Fitting an antibody to the strands and loops of CitS

The sensor protein CitS from Halalkalibacterium halodurans presents a chemically mixed surface, where hydrophobic side chains lie among acidic ones on a set of strands and their flanking loops. Covering hydrophobic groups is generally favorable, but pulling water away from a carboxylate is costly, and a binder here has to reconcile the two. Every verdict on binding below comes from scoring the interface of a predicted structure, so neither structures nor outcomes were measured.

The target sequence: AQTHEFSNKLNTISGFLQLGKIDEAVDFIQKERKIQQEWIHFFIERVNDPTVSAVLLGKISQAQELGIDVDIDPSSQLLTPLQERQQELLVTMIGNLLENAFDALLASGIENKKIYISFTDMGDDFIFEVEDNGPGIPPQLMESIFEEGFSTKEGTHRGFGLALVKKAVHELGGAIFLEEGELGGACFVLTIPKHE

The starting antibody Fv: VH: EVQLVESGGGLVQPGGSLRLSCAASGFTFSRYAIHWVRQAPGKGLEWVARISWSGGYTRYADSVKGRFTISADTSKNTAYLQMNSLRAEDTAVYYCARGGFRYPLDYWGQGTLVTVSS VL: DIQMTQSPSSLSASVGDRVTITCRASQSIYSYVAWYQQKPGKAPKLLIYAASSLESGVPSRFSGSRSGTDFTLTISSLQPEDFATYYCQQYYSWPLTFGQGTKVEIK

Here is the predicted structure of the unmutated complex.
């Protein structure tokens, strides 16, 4: 999806240039840079780990390609240094939580797709929240959402991502919770102790 | 290529037992679940049971709980449905199908007929 | 349990006709609906998933739609090979449940 969207953007630029519409090509490039620059600026100020920043930026770009509106709580911060293992597993967990939200929103057929992200390091734990406005999780499916091995029908995105998240957070001494969100969908909360 | 092949159907008396097999190939089993769906003669489709390949997690329809057991042998790429205390209303063609968590039943076997009659 | 109420139970149509089959869920299931085609003596075949997504290899004359808890399968121009029984099915929550089926017959 991201490769296809990138190719479309290159074709648009090439089309403008082939038609001699140089100002339009420049305007298109500058618009794309501004959007990415706004997110980069946010992460430079709020996230001290470049690997976590890269995962979040990549997933936000992917969400845009999928027509999903992403909001990040403006008070979010991750300035406390991560241990190497914390960084490795946190990147995996964030990626899988966001992929789970993408899959739920795409399969549901909801028109106005939204994801809300928040994170903080202002207590004894790192806390990450990922909420969507999708179908949510009925009580009788609670055990099923952590089962390994399920693929989505739309592609290679896999339902076992939440099983991996549960494993990873447990390794860090933390926990994953499903909470009732303001958007009406699923709200997953990770808590990870800063020190073991 | 995804293939599902049922076997083990036949004639059995009420109260008897029968074990159905679903031989699977052509996909990564750990990414899917196997379901059993049955169809009584001239009737519609009724979901019976499912097993999560990777987790051994099972679910059953209320009509078969306590009497049927679904299982899988990953070394043989085969799922099983052990049917005990069979009743006349269990008479049906039994299909196995591939599915998963909020995933449609996208491939089906040819079915195997189970007849429960005295 | 989520009930899927399918209508009509049968219909007669001619080759070339537009055919519409409906299915109502007893609660919100979002778009977790599949449609299956079953010919006599054969296993069901997936046509539509996620209410409106066409399964690979299924002819484009088949389409699905959703309005709230009402779901529709449409065959835009009926062909001889489309005479079959059609089932809707929800896969939102356990137990999985099917509509009772719609038999499409030659007029």
């Amino acid at each position: 999806a991201q490769t296809h969207e990138f190719s479309n953007k290159l074709n648009t630029i090439s089309g403008f240039l082939q038609l001699g519409k140089i100002d339009e090509a420049v305007d298109f490039i500058q618009k794309e840079r501004k959007i990415q620059q706004e997110w980069i600026h946010f992460f430079i100020e709020r996230v001290n780990d470049p690997t976590v920043s890269a995962v979040l930026l990549g997933k936000i770009s992917q969400a845009q390609e999928l027509g999903i509106d992403v909001d990040i709580d403006p008070s979010s911060q991750l300035l406390t240094p991560l241990q190497e293992r914390q960084q490795e597993l946190l990147v995996t967990m964030i990626g899988n939580l966001l992929e789970n939200a993408f899959d739920a929103l795409l399969a549901s057929g909801i028109e106005n797709k939204k994801i809300y992200i928040s994170f903080t390091d202002m207590g004894d734990d790192f806390i990450f929240e990922v909420e969507d406005n999708g179908p949510g999780i009925p009580p009788q499916l609670m055990e099923s959402i952590f089962e390994e091995g399920f693929s989505t029908k739309e592609g290679t995105h896999r339902g076992f991502g939440l099983a991996l998240v549960k494993k990873a957070v447990h390794e860090l001494g933390g926990a994953i919770f499903l909470e009732e969100g303001e958007l009406g969908g699923a709200c997953f909360v990770l808590t990870i102790p800063k020190h073991e | 290529e995804v293939q599902l092949v049922e076997s083990g159907g036949g004639l059995v008396q009420p109260g008897g037992s029968l074990r159905l097999s679903c031989a699977a190939s052509g996909f990564t089993f750990s990414r899917y679940a196997i379901h059993w769906v049955r169809q009584a003669p001239g009737k519609g489709l009724e979901w019976v049971a499912r097993i999560s390949w990777s987790g051994g997690y099972t679910r059953y329809a209320d009509s078969v709980k306590g009497r049927f057991t679904i299982s899988a042998d990953t070394s043989k790429n085969t799922a099983y449905l052990q049917m005990n205390s069979l009743r006349a209303e269990d008479t049906a063609v039994y299909y196995c199908a591939r599915g998963g968590f909020r995933y449609p039943l996208d491939y089906w076997g040819q079915g195997t007929l189970v007849t429960v009659s005295s | 349990d989520i009930q899927m109420t399918q209508s009509p139970s049968s219909l007669s149509a001619s080759v070339g006709d537009r055919v519409t089959i409906t299915c109502r869920a007893s609660q919100s299931i979002y778009s977790y609906v599949a449609w299956y085609q079953q010919k006599p003596g054969k296993a069901p075949k997936l046509l539509i998933y996620a209410a409106s997504s066409l399964e690979s290899g299924v002819p484009s004359r088949f389409s699905g739609s959703r309005s709230g808890t009402d779901f529709t399968l449409t065959i835009s121009s009926l062909q001889p090979e489309d005479f079959a029984t059609y089932y809707c099915q929800q896969y939102y929550s356990w137990p999985l449940t099917f509509g009772q089926g719609t038999k499409v017959e030659i007029k």

Antibody residues carry H: or L: for the heavy or light chain and are numbered sequentially along each chain. Target residues have no prefix. Each candidate was made from the current lead, the best design so far, and compared with it.

The first candidate had glutamine in place of L:Glu55 in CDR-L2. The starting design had no reliable placement on CitS, so the glutamate had no assignable contacts. The mutation had a neutral influence on predicted binding, which stayed equally poor. Removing this charge still left the antibody without a settled position, and the mutation was dropped.

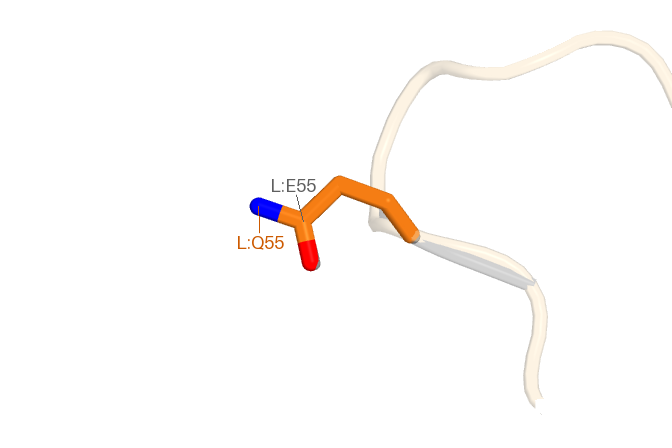
Glutamine in place of L:Glu55, with the old binder overlaid on the new pose, the old side chain gray and the new one orange; target residues, blue in these close-ups, are too distant to be drawn. These views use one predicted model apiece and draw its polar contacts as dashes; a bond that most other predictions lack is treated as absent in the text.

Next came histidine in place of H:Ala33 in CDR-H1 and lysine in place of H:Gly55 in CDR-H2, again with no trustworthy contacts beforehand. The computed outcome was a large improvement, and this became the current lead. In the now well-defined complex, H:His33 lay against Asp73 and hydrogen-bonded to it, while H:Lys55 formed a salt bridge with Asp71 and rested on Tyr116. Giving two nearby carboxylates polar partners probably helped settle the antibody, though neither mutation was tested alone.

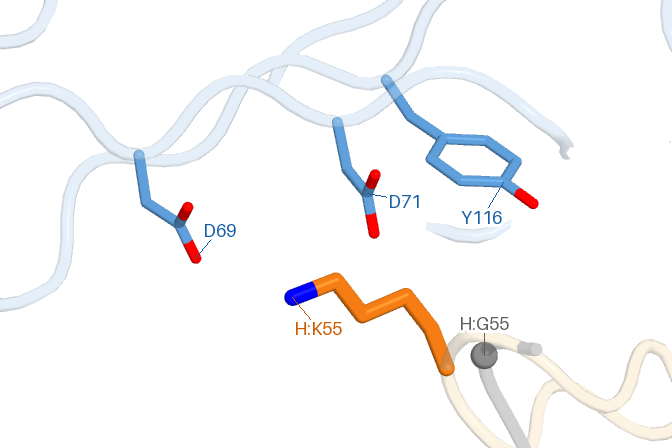
Lysine in place of H:Gly55, with Asp69, Asp71 and Tyr116, and the old binder overlaid on the new pose.

The third candidate combined asparagine in place of H:Arg102, tyrosine in place of L:Ala50, leucine in place of L:Tyr91 and histidine in place of L:Tyr92. The arginine, in CDR-H3, had formed salt bridges with Glu129 and Glu179 and touched Thr120 and Ile127. L:Ala50 had touched Gly123. In CDR-L3, L:Tyr91 had hydrogen-bonded to the Met122 backbone, and L:Tyr92 had contacted Ile127 and Glu179. Modelled binding was greatly diminished, and the set was discarded. The antibody could no longer be placed with confidence. Losing the arginine's charge is a plausible cause, but any of the four mutations could have contributed.

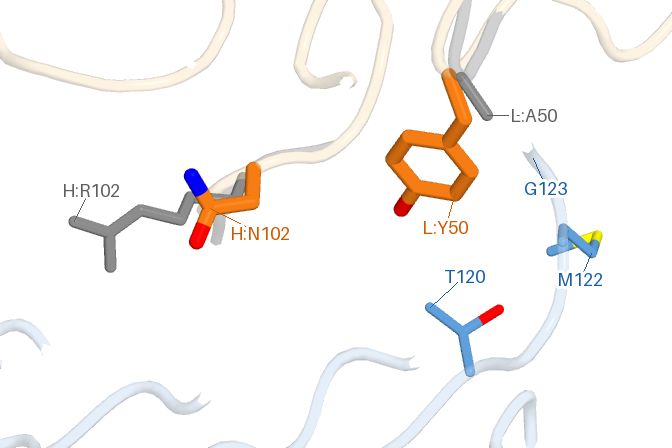
Asparagine in place of H:Arg102 and tyrosine in place of L:Ala50, with Thr120, Met122 and Gly123, and the old binder overlaid on the new pose.

The fourth put asparagine in place of H:Arg31 in CDR-H1, glycine in place of H:Lys55 and glutamine in place of L:Glu55. The arginine had paired with Glu45 and made a backbone hydrogen bond to Ser75, the lysine had paired with Asp71, and the glutamate had no lasting partner. Predicted affinity was roughly maintained, so the current lead stood. H:Asn31 made a backbone hydrogen bond to Arg46, H:Gly55 only grazed Asp71, and L:Gln55 stayed out of contact. The lost salt bridges apparently mattered little, as is common for pairs exposed to water.

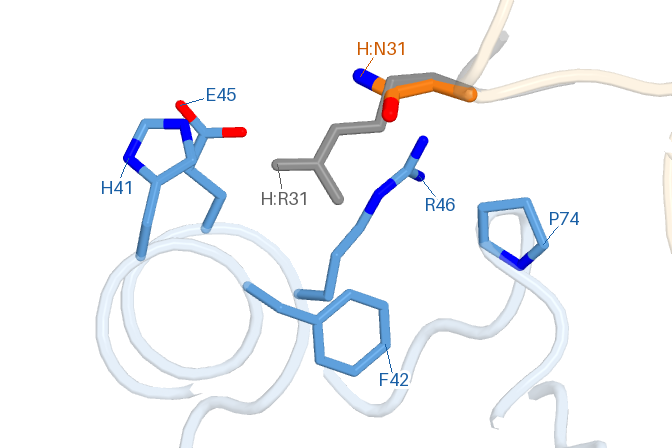
Asparagine in place of H:Arg31, with Glu45, Arg46 and Pro74.

The fifth repeated those three mutations and added histidine in place of L:Tyr91 and tyrosine in place of L:Leu96. Of these CDR-L3 residues, the tyrosine had bonded to the Met122 backbone and the leucine had no persistent contact. Binding was predicted to improve, and all five mutations were carried forward. Yet H:Asn31 only brushed Arg46, Pro74 and Ser75, L:His91 scarcely reached Met122, and the others made no stable contact. Elsewhere, H:Tyr103 gained hydrogen bonds to Gln77 and the Ser75 backbone. Comparison with the fourth candidate points to one or both CDR-L3 mutations, perhaps acting by repositioning the neighboring CDR-H3.

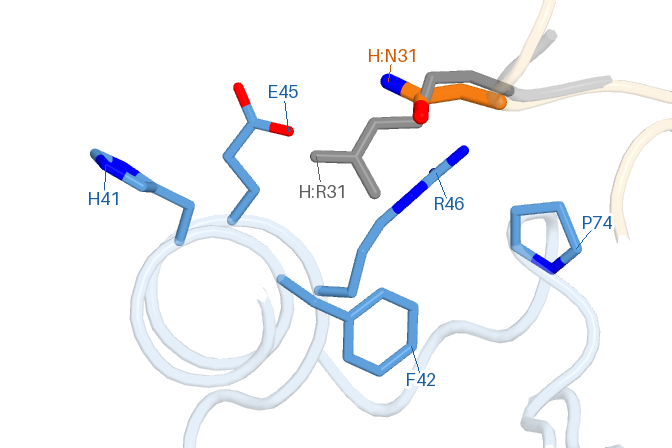
Asparagine in place of H:Arg31, with His41, Phe42, Glu45, Arg46 and Pro74.

Proline in place of H:Trp53 in CDR-H2 and phenylalanine in place of H:Leu105 in CDR-H3 followed. Neither old residue had consistently touched CitS. Predicted affinity stayed about the same, and neither mutation was kept. The new side chains also made no lasting contact. Small shifts elsewhere may have cancelled out, as L:Arg66 gained a salt bridge to Asp124 while H:Tyr103 lost its hold on Ser75.

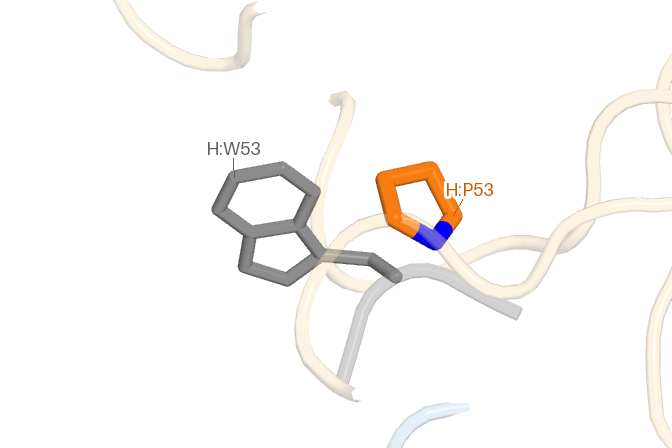
Proline in place of H:Trp53, with no target residue near enough to be drawn.

The seventh candidate had tyrosine in place of L:Ser93 and arginine in place of L:Tyr96, both CDR-L3 positions without a regular target partner. The pair had an essentially neutral influence on computed binding and was set aside. L:Tyr93 just reached Glu179, and L:Arg96 found no partner. Extra positive charge seemed to offer little when it met no carboxylate.

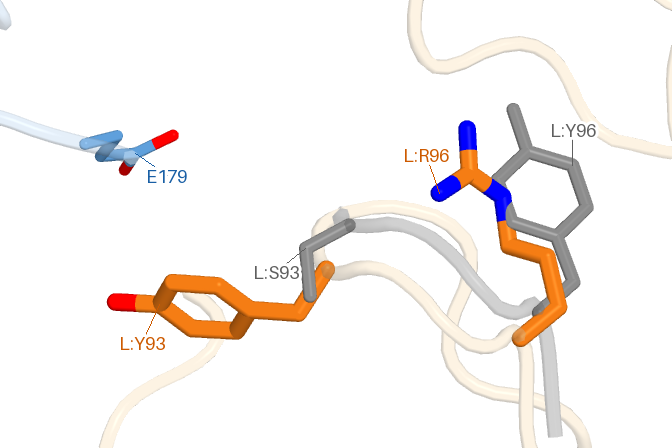
Tyrosine in place of L:Ser93 and arginine in place of L:Tyr96, with Glu179.

Two mutations were then made in CDR-H2: phenylalanine in place of H:Ser54 and tryptophan in place of H:Tyr57. The serine had hydrogen-bonded to Asp71 and touched Pro74, while the tyrosine had lain across Tyr116, Glu182 and Leu183. The predicted outcome was a decline, and the current lead stayed. H:Phe54 pressed against Asp71 and Pro74 without the hydrogen bond, and H:Trp57 kept Tyr116 and Leu183 but lost Glu182. A nonpolar ring against a carboxylate could explain the decline, as could a poorer fit of the larger indole.

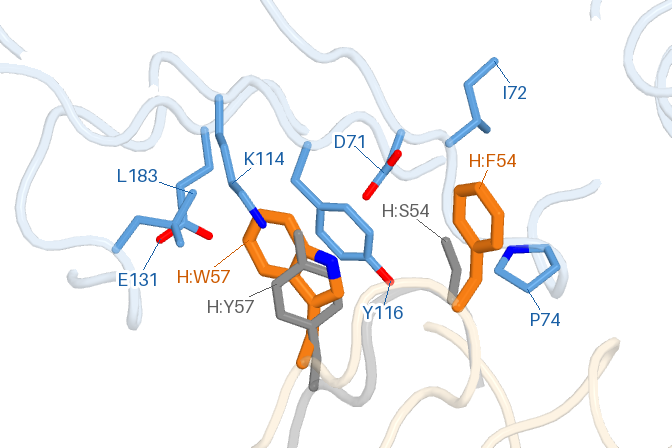
Phenylalanine in place of H:Ser54 and tryptophan in place of H:Tyr57, with Asp71, Pro74, Tyr116 and Leu183.

The ninth candidate carried proline in place of H:Trp53, glutamate in place of L:Gln55 and arginine in place of L:Trp94 in CDR-L3. Of the old residues, only L:Trp94 had reached the target, lightly touching Glu182. Modelled binding was largely unaffected, and the mutations were not retained. L:Arg94 did form salt bridges with Glu129 and Glu182. The cost of dehydrating those charges may have offset their attraction.

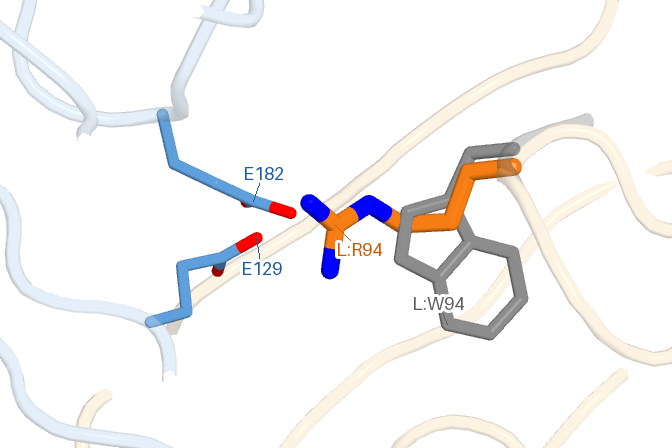
Arginine in place of L:Trp94, with Glu129 and Glu182.

In CDR-H3, tryptophan in place of H:Tyr103 came with serine in place of H:Tyr107. H:Tyr103 had rested on Ser75 and Met122 and hydrogen-bonded to Gln77 and the Ser75 backbone, whereas H:Tyr107 had no stable contact. Expected affinity was about maintained, leaving the current lead in place. H:Trp103 kept the packing without the hydrogen bonds, and H:Ser107 stayed clear of CitS. The ring may matter more than the hydroxyl here, although a new salt bridge from H:Arg59 to Glu180 could have compensated.

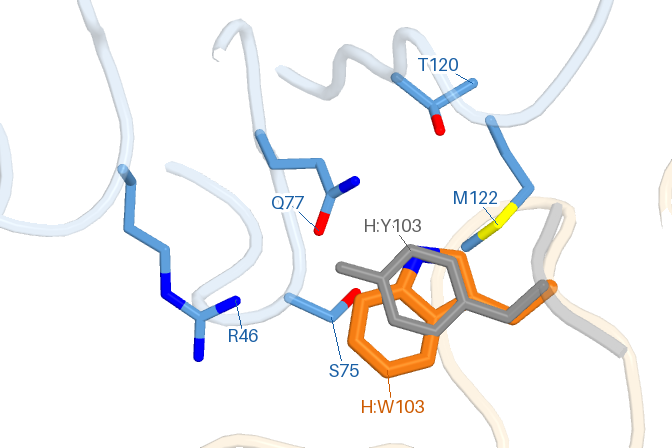
Tryptophan in place of H:Tyr103, with Ser75, Gln77 and Met122.

The eleventh candidate had a single mutation, tyrosine in place of H:Phe101 in CDR-H3. The phenylalanine had lain against Ser118, Phe119, Thr120, Ile127 and Glu129, with its backbone hydrogen-bonded to Ser75. Binding was predicted to improve, making this the current lead. H:Tyr101 kept all those contacts and added a hydrogen bond to Glu129. The hydroxyl probably gave that carboxylate a partner without disturbing a ring that already fitted.

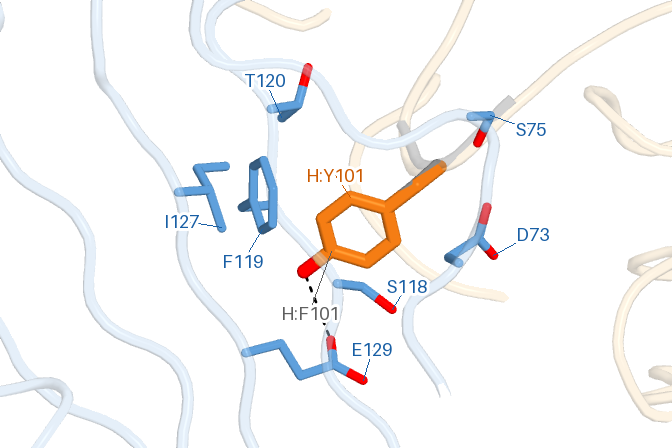
Tyrosine in place of H:Phe101, with Ser118, Phe119, Thr120, Ile127 and Glu129.

Histidine in place of H:Gly55 was next paired with tryptophan in place of H:Tyr103. The glycine had grazed Asp71, and the tyrosine had by now added a hydrogen bond to Arg46 to its earlier contacts. Predicted affinity stayed about level, and the pair was dropped. H:His55 nestled against Asp71, Pro74 and Tyr116 and bonded to the Ile72 backbone. That gain may have been balanced by losses, since H:Trp103 kept only its packing and H:Ser52 lost hydrogen bonds to Asp73 and Tyr116.

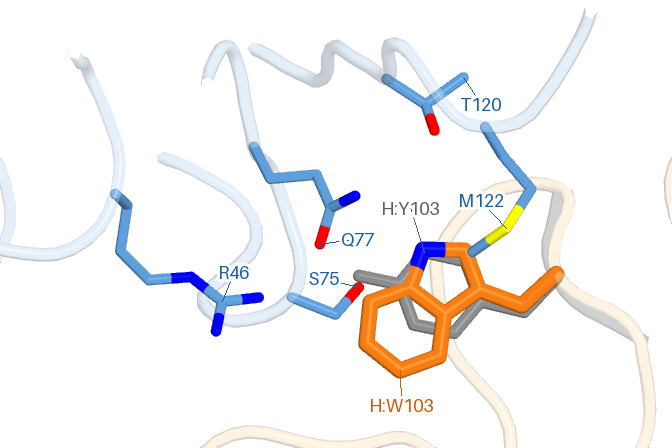
Tryptophan in place of H:Tyr103, with Arg46, Ser75, Gln77 and Met122.

The thirteenth candidate combined aspartate in place of H:Asn31, which had skimmed Pro74 and Ser75, with tryptophan in place of H:Tyr103, the partner of Arg46, Ser75, Gln77 and Met122. Their influence on computed binding was about neutral, and neither was kept. H:Asp31 only brushed Arg46, Pro74 and Ser75, probably too loosely for its charge to help. The tryptophan again rested on Ser75 and Met122.

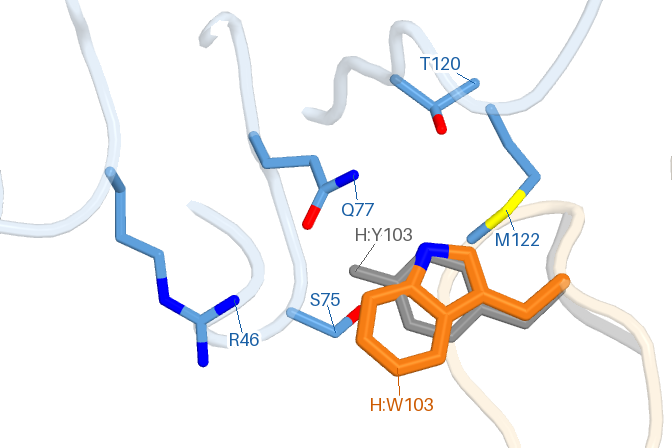
Tryptophan in place of H:Tyr103, with Arg46, Ser75, Gln77, Thr120 and Met122.

The fourteenth put glutamine in place of H:Tyr101, histidine in place of H:Arg102 and tryptophan in place of L:Tyr92. H:Tyr101 had covered the strands around Thr120, H:Arg102 had paired with Glu129 and Glu179, and all three had touched Ile127. The modelled outcome was a decline, and the mutations were rejected. H:Gln101 and H:His102 both hydrogen-bonded to Glu129, but the broad aromatic packing and the salt bridges were gone. Those losses likely outweighed the wider reach of L:Trp92 across Ile127, Phe177 and Val189, though the individual effects could not be separated.

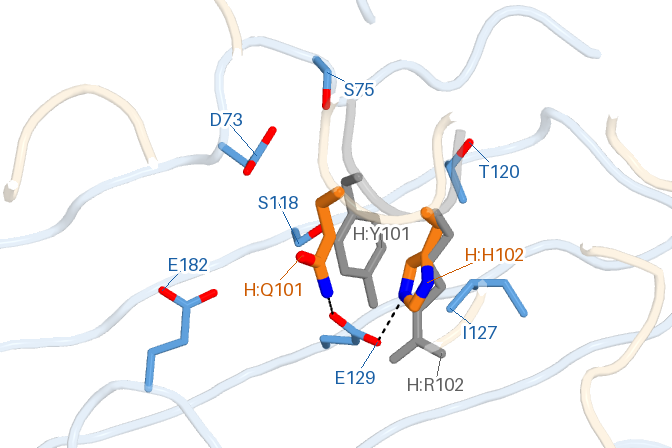
Glutamine in place of H:Tyr101 and histidine in place of H:Arg102, with Asp73, Thr120, Ile127 and Glu129.

The best design overall was the eleventh candidate, with a confidently modelled interface and far better predicted binding than the start. It had acquired H:Asn31, H:His33, H:Tyr101, L:Gln55, L:His91 and L:Tyr96.

Its sequence: VH: EVQLVESGGGLVQPGGSLRLSCAASGFTFSNYHIHWVRQAPGKGLEWVARISWSGGYTRYADSVKGRFTISADTSKNTAYLQMNSLRAEDTAVYYCARGGYRYPLDYWGQGTLVTVSS VL: DIQMTQSPSSLSASVGDRVTITCRASQSIYSYVAWYQQKPGKAPKLLIYAASSLQSGVPSRFSGSRSGTDFTLTISSLQPEDFATYYCQQHYSWPYTFGQGTKVEIK

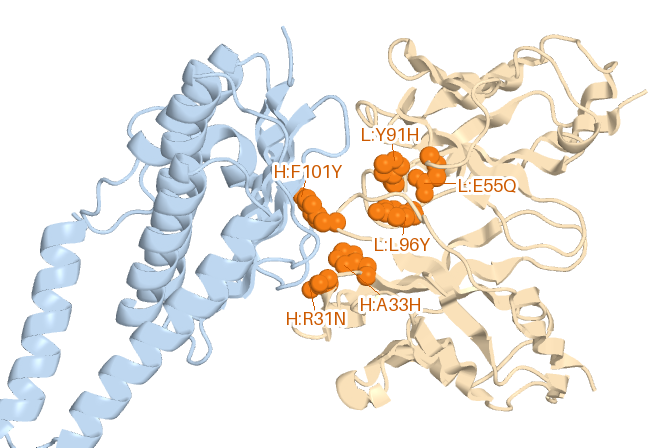
The whole final complex, with CitS pale blue, the antibody pale orange and side chains that differ from the start as orange spheres.

The predictions favored aromatic rings on this surface, together with polar partners for its carboxylates. At the center, that meant tyrosine at H:101 covering the strands and bonding to Glu129, arginine at H:102 pairing with Glu129 and Glu179, and either tyrosine or tryptophan at H:103 against Ser75 and Met122. On one flank, H:His33 and H:Ser52 hydrogen-bonded to Asp73, H:Tyr57 covered Tyr116 and Leu183, and H:Arg50 and H:Arg59 paired with Glu182. On the other, L:Tyr30 lay on Phe177 and Thr191, and L:Tyr32 on Met122 and Ile127. Several of these flanking residues were never varied, so their roles rest on modelled contacts alone.

Additional salt bridges from H:31, H:55 or L:94 brought no clear predicted benefit once the antibody was seated. The combinations to avoid were those that replaced H:Arg102 along with nearby tyrosines, or that put bulkier rings at both H:54 and H:57.